An antibody Fv against a Spo0A C-terminal domain

The surface covered by this Fv ran along the target's acidic first helix, over the loop that follows it and onto the start of the next helix, with a further patch from later in the chain. The target was a sporulation initiation factor Spo0A C-terminal domain-containing protein from unclassified Bacillota. All structures and effects on binding described here came from a prediction model, and none from an experiment.

Target sequence: MSDLDDILYQLGVYPTQRGYHITAVAVAIGRQEPEKLQMLTKWLYPAVALRCSCSSAAVERNLRATANRAWDTNSKLVSQIAQRELTGPPTAGDFVWMLCRHLSAQKKGA

Starting Fv: VH: EVKLLESGGGLVQPGGSQKLSCAASGFTFSDYIMSWVRQAPGKGLEWIGEIRVNPRKKNYTPSLKDKFIISRDNAKNTLYLQMSKVRSEDTALYYCARPQKIAPAYWGQGTTLTVSS VL: DIVMTQAAFSNPVTLGTSASISCRSSKSLLSSNGNQFLYWYLQKPGQSPQLLIYQGSNLASGVPDRFSSSGSGTDFTLRISRVEAEDVGVYYCAQGYDPPFTFGGGTKLEIK

Numbering is sequential along each chain, and binder residues are marked VH or VL. At the start, VH I33, E50 and I102 gathered around target Y9, while VH D31 and K101 formed salt bridges with target K76 and D3. VL N33 and N35 hydrogen-bonded to target D5, and CDR-L3 lay along the target loop from Y14 to T16. Each step made one substitution in the parent sequence, meaning the best design up to that point, and was compared with it.

Step 1 changed S to G at position 32 of VL, in CDR-L1, and the variant was predicted to bind more weakly. The serine had rested against target H21, which glycine hardly reached, and VL N33 lost its hydrogen bond to target Y20. Removing the side chain probably left this edge less well supported, so serine stayed.

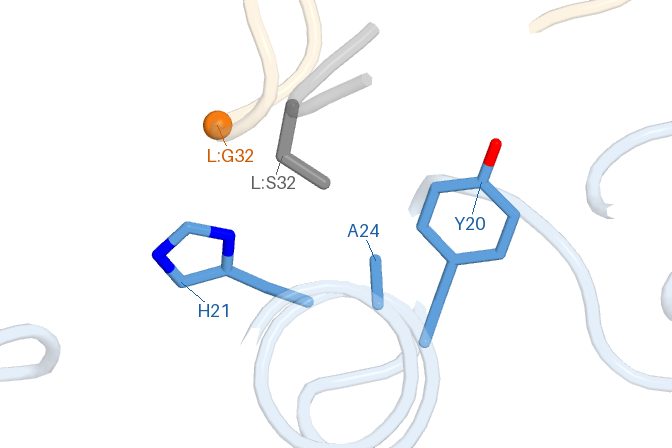
S to G at VL position 32 beside target Y20, H21 and A24, with the old side chain gray, the new one orange and target residues blue. Dashes in these pictures mark polar contacts in a single prediction; the text follows the consensus of the predictions, so the two can differ.

With Y to S at position 97 of VL, in CDR-L3, the Fv was predicted to bind more tightly. The tyrosine had lain against target P15 and T16, whereas serine only grazed P15. However, VL D98 gained a hydrogen bond to the backbone of target T16, and VL S31 gained one to target D5, although VL S32 stopped packing against target H21 and the bond from VL N33 to target Y20 went. The large ring may have kept its neighbours from settling. This variant became the parent sequence.

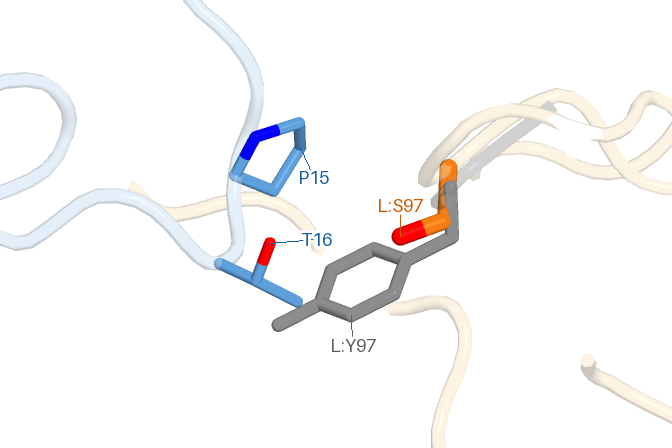
Y to S at VL position 97, with target P15 and T16.

Step 3, K to E at position 101 of VH, in CDR-H3, gave a design predicted to bind far more weakly. In the parent sequence the lysine leaned on target D6; with glutamate, the model could not place the Fv reliably. There were thus no trustworthy new contacts to explain the result, and the substitution was set aside.

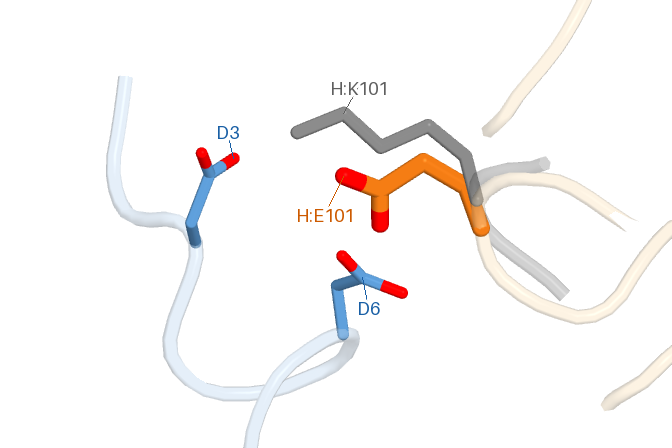
K to E at VH position 101 near target D3 and D6, with the variant laid onto the earlier design's pose.

G to L at position 96 of VL left predicted binding about the same. Neither residue at this CDR-L3 site made lasting contact with the target. VH K101 gained a salt bridge to target D6 and a backbone hydrogen bond to target Q10, and VH I102 reached D6, but these brought no clear benefit. Glycine was retained.

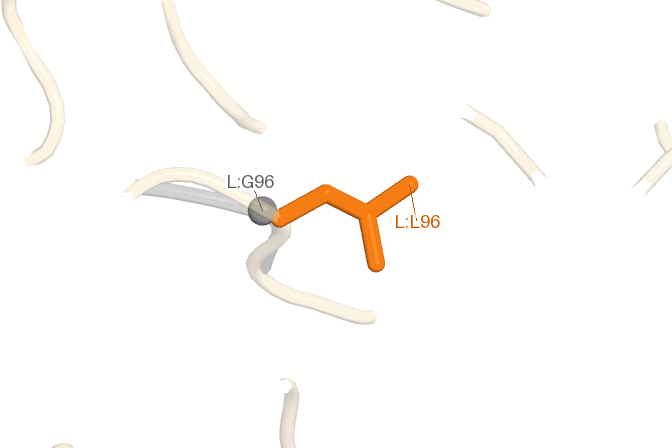
G to L at VL position 96, with no target residue close enough to be drawn.

Step 5 substituted D to L at position 98 of VL, and the prediction was for weaker binding. The CDR-L3 aspartate had hydrogen-bonded to both the side chain and the backbone of target T16. Leucine still touched the threonine but had no polar atoms in its side chain to offer, which probably explained the loss. It was not carried forward.

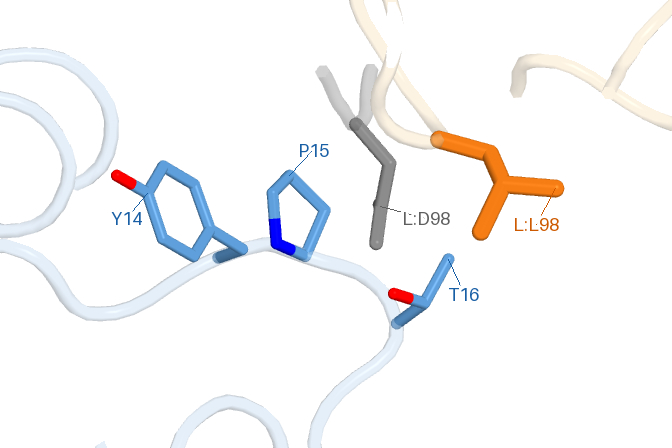
D to L at VL position 98, with target Y14, P15 and T16.

After S to L at position 32 of VL, the design was predicted to bind more tightly. The serine had by now been hydrogen-bonding to target H21. Leucine exchanged that bond for nonpolar contact with target Y20, H21 and A24. Two rings and a methyl group on one helix make a plausible seat for an aliphatic side chain, and leucine entered the parent sequence.

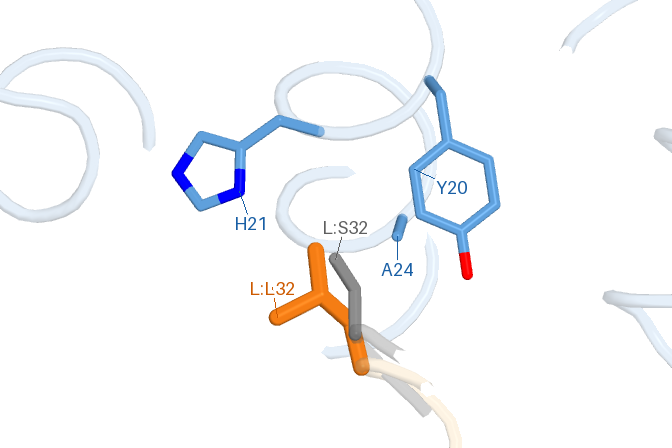
S to L at VL position 32, with target Y20, H21 and A24.

Step 7 returned to K to E at position 101 of VH, and this time the variant was predicted to bind more tightly. Like the lysine, glutamate lay against target D6, and it added a backbone hydrogen bond to target Q10. VL N33 regained its bond to target Y20, VL Q55 bonded to target D6, and VL P99 met target Y9. Charge hardly explained the gain, since an acid now sat beside acids. Only VL L32 distinguished this background from that of step 3, so it may have steadied the pose enough to accommodate glutamate. The substitution was kept.

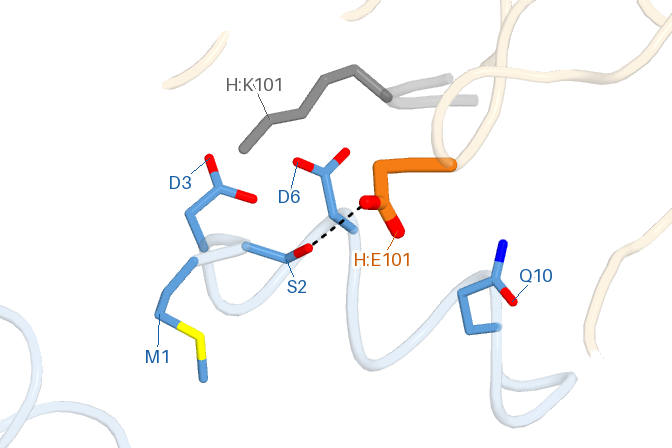
K to E at VH position 101, with target residues including D3, D6 and Q10.

D to N at position 98 of VL made no appreciable difference to predicted binding. Asparagine reproduced the aspartate's contact with target P15 and its hydrogen bonds to target T16, suggesting that polarity and shape mattered more here than charge. The parent sequence kept aspartate.

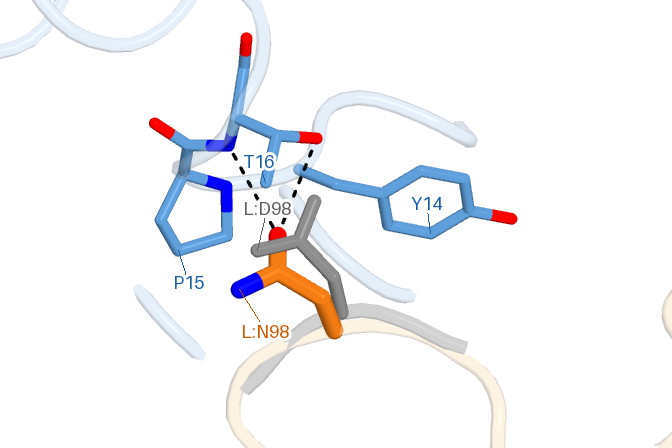
D to N at VL position 98, with target Y14, P15 and T16.

Tighter binding was predicted for step 9, R to N at position 52 of VH, in CDR-H2. Arginine had hydrogen-bonded to target Y14 and the backbone of target Y9. Asparagine instead bonded to the backbone of target Q10 and sat against target T73, while VH N54 gained a main-chain hydrogen bond with T73. The shorter side chain seemed to let the loop nestle against that helix. Although the contacts that VH E101, VL Q55 and VL P99 had gained in step 7 disappeared, this became the parent sequence.

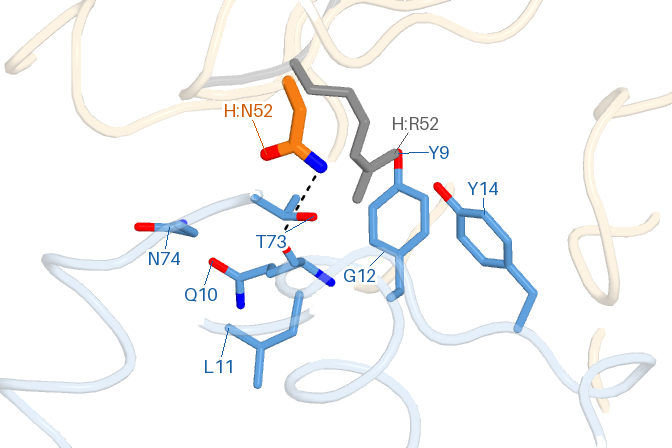
R to N at VH position 52, with target residues including Y9, Q10, Y14 and T73.

In this new background, D to L at position 98 of VL was predicted to bind far more weakly. Leucine lost target T16 altogether and touched only P15. VH P99 picked up target Y9, but VH K57, VL N33 and VL F37 lost contacts with target D72, Y20 and P15, respectively. The polar hold on T16 apparently helped to seat the wider interface, and leucine was discarded.

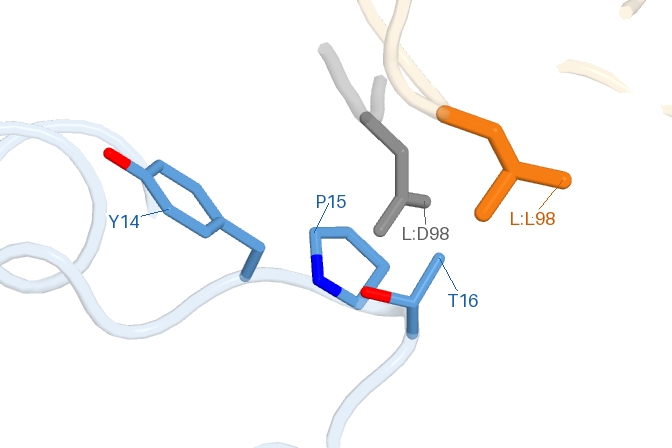
D to L at VL position 98 in the step 9 background, with target Y14, P15 and T16.

Step 11 repeated D to N at position 98 of VL, and predicted binding was again essentially unchanged. The amide preserved the contacts with target P15 and T16, and VH I33 additionally touched target Q10. Aspartate remained in place.

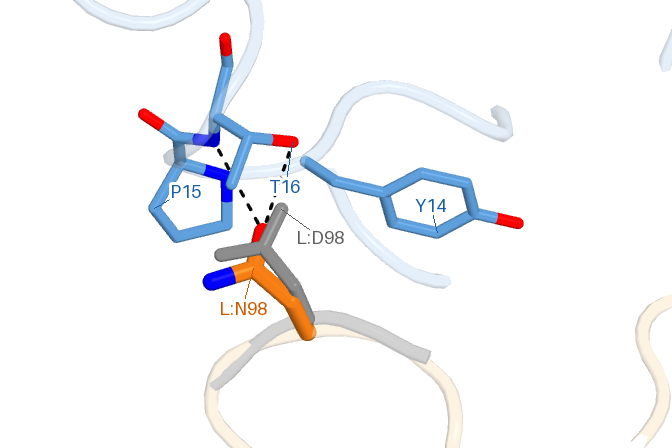
D to N at VL position 98 in the step 9 background, with target Y14, P15 and T16.

L to W at position 32 of VL produced an Fv predicted to bind more weakly. Tryptophan kept leucine's contacts with target Y20 and A24 but lost H21, and VL N33 no longer bonded to Y20. The rigid indole was probably too bulky to fit as leucine did, so leucine stayed.

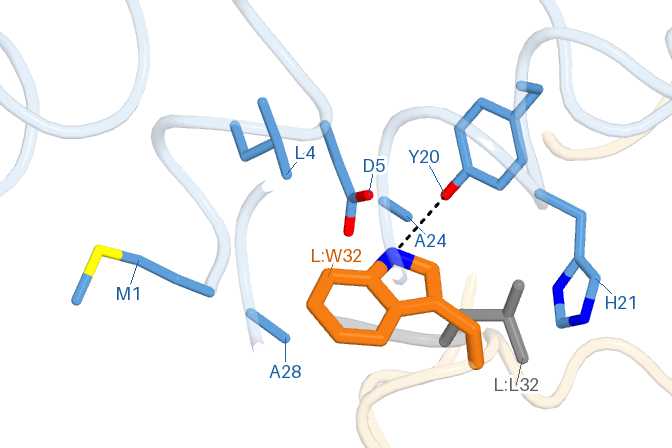
L to W at VL position 32, with target residues including Y20, H21 and A24.

For step 13, N to D at position 33 of VL, the model also predicted weaker binding. This CDR-L1 asparagine had touched target L4 and hydrogen-bonded to target D5 and Y20. Aspartate lost those contacts and put a negative charge beside D5, while VL L32 came away from Y20. Replacing a hydrogen-bond donor with a repelling carboxylate was the likely cause, and the substitution was dropped.

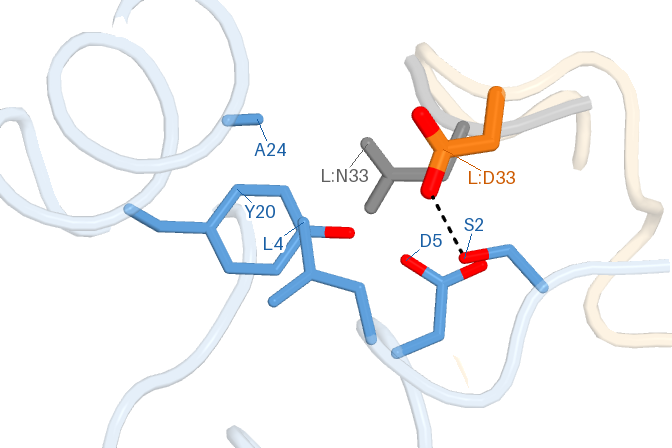
N to D at VL position 33, with target residues including L4, D5 and Y20.

With E to F at position 101 of VH, predicted binding stayed roughly level. Phenylalanine kept the contact with target D6 and removed the like-charge pairing with target D3 and D6. Any relief may have been offset by VL L32 and N33 losing target Y20, and VL D98 losing target P15. The parent sequence stood.

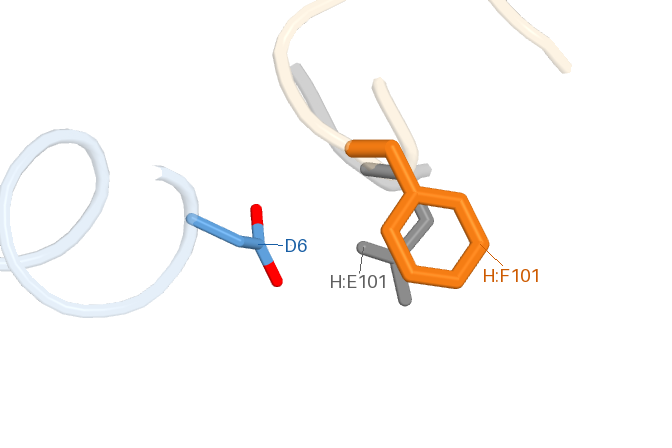
E to F at VH position 101, with target D6.

Step 15 made the substitution I to L at position 102 of VH, in CDR-H3, and the variant was predicted to bind far more weakly. Isoleucine had rested on target Y9; leucine touched Y9 as well as target D5 and D6. The contacts did not explain so large a drop, though isoleucine's branching near the backbone may matter for the loop's shape. Isoleucine was retained.

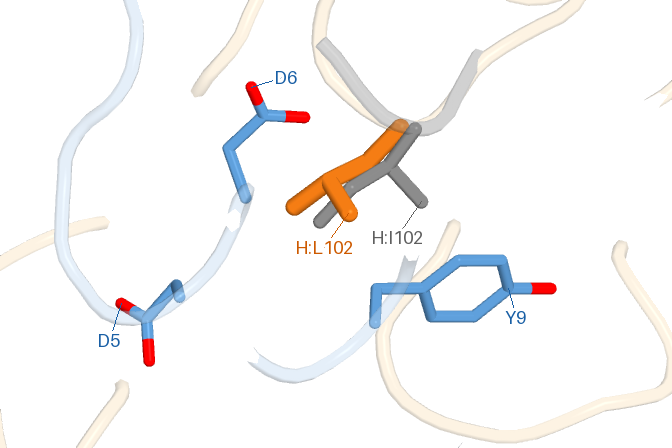
I to L at VH position 102, with target D5, D6 and Y9.

S to G at position 31 of VL was predicted to bind more weakly. The serine's hydrogen bond to target D5 vanished, and glycine made no persistent contact. VL L32 also lost target A24, and VL N33 lost target L4 and Y20, as though the serine had been bracing CDR-L1. The parent sequence was unchanged.

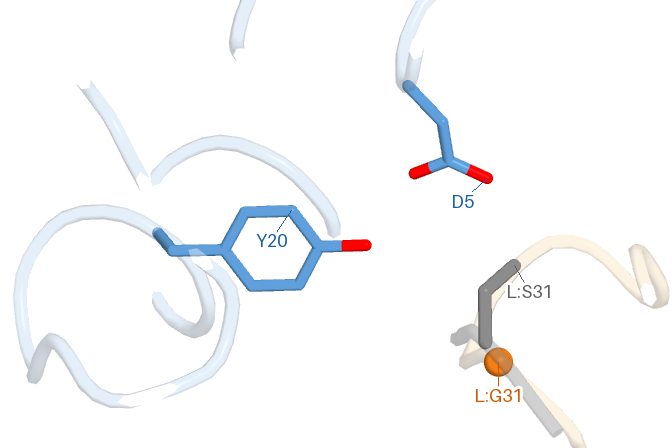
S to G at VL position 31, with target D5 and Y20.

Step 17, I to D at position 102 of VH, was predicted to bind far more weakly. The Fv shifted its pose, and instead of resting on target Y9, the aspartate touched target M39 and hydrogen-bonded to the backbone of L40, T41 and K42. VL L32 lost target A24, and VL D98 lost target P15. A carboxylate was probably a poor match for an aromatic ring on an acidic helix, and it was not kept.

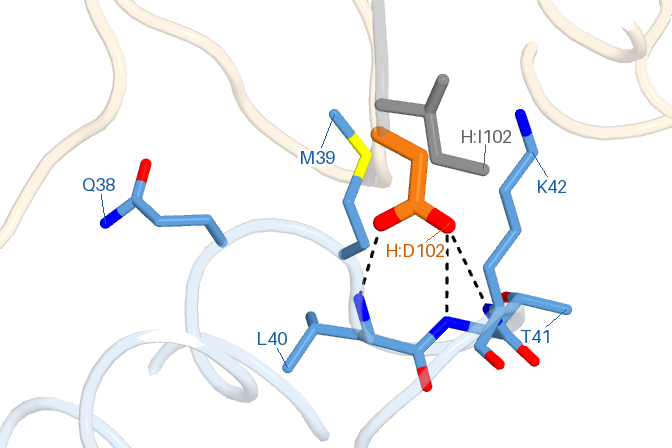
I to D at VH position 102, with the old binder laid onto the new pose beside target Q38 to K42.

The best design overall was the one from step 9, carrying VH N52 and E101 with VL L32 and S97. It was predicted to bind far more tightly than the starting Fv, and its interface was modelled with confidence.

Final Fv: VH: EVKLLESGGGLVQPGGSQKLSCAASGFTFSDYIMSWVRQAPGKGLEWIGEINVNPRKKNYTPSLKDKFIISRDNAKNTLYLQMSKVRSEDTALYYCARPQEIAPAYWGQGTTLTVSS VL: DIVMTQAAFSNPVTLGTSASISCRSSKSLLSLNGNQFLYWYLQKPGQSPQLLIYQGSNLASGVPDRFSSSGSGTDFTLRISRVEAEDVGVYYCAQGSDPPFTFGGGTKLEIK

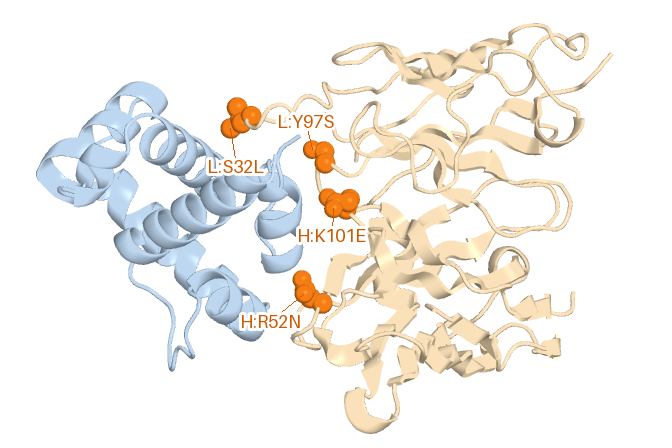
The whole final complex, with the target pale blue, the binder pale orange and side chains that differ from the start as orange spheres.

For this target, the predictions favored isoleucine at VH 102 against target Y9, and neutral hydrogen-bond donors at VL 31 and 33 facing target D5. The target patch of Y20, H21 and A24 suited a medium-sized hydrophobe, leucine, at VL 32. Target T16 called for a short polar partner at VL 98, either aspartate or asparagine, with serine preferred to tyrosine next door at VL 97. Asparagine at VH 52 suited the space between target Q10 and T73. VH 101 depended on its background and followed no simple charge rule. The modelled interface also drew on VH I33 and E50 at target Y9, VL N35 at target D5, and salt bridges from VH D31 and K57 to target K76 and D72, though these positions were never varied. The predictions argued against glycine at VL 31 or 32, tryptophan at VL 32, an acid at VL 33, leucine at VL 98, and leucine or aspartate at VH 102.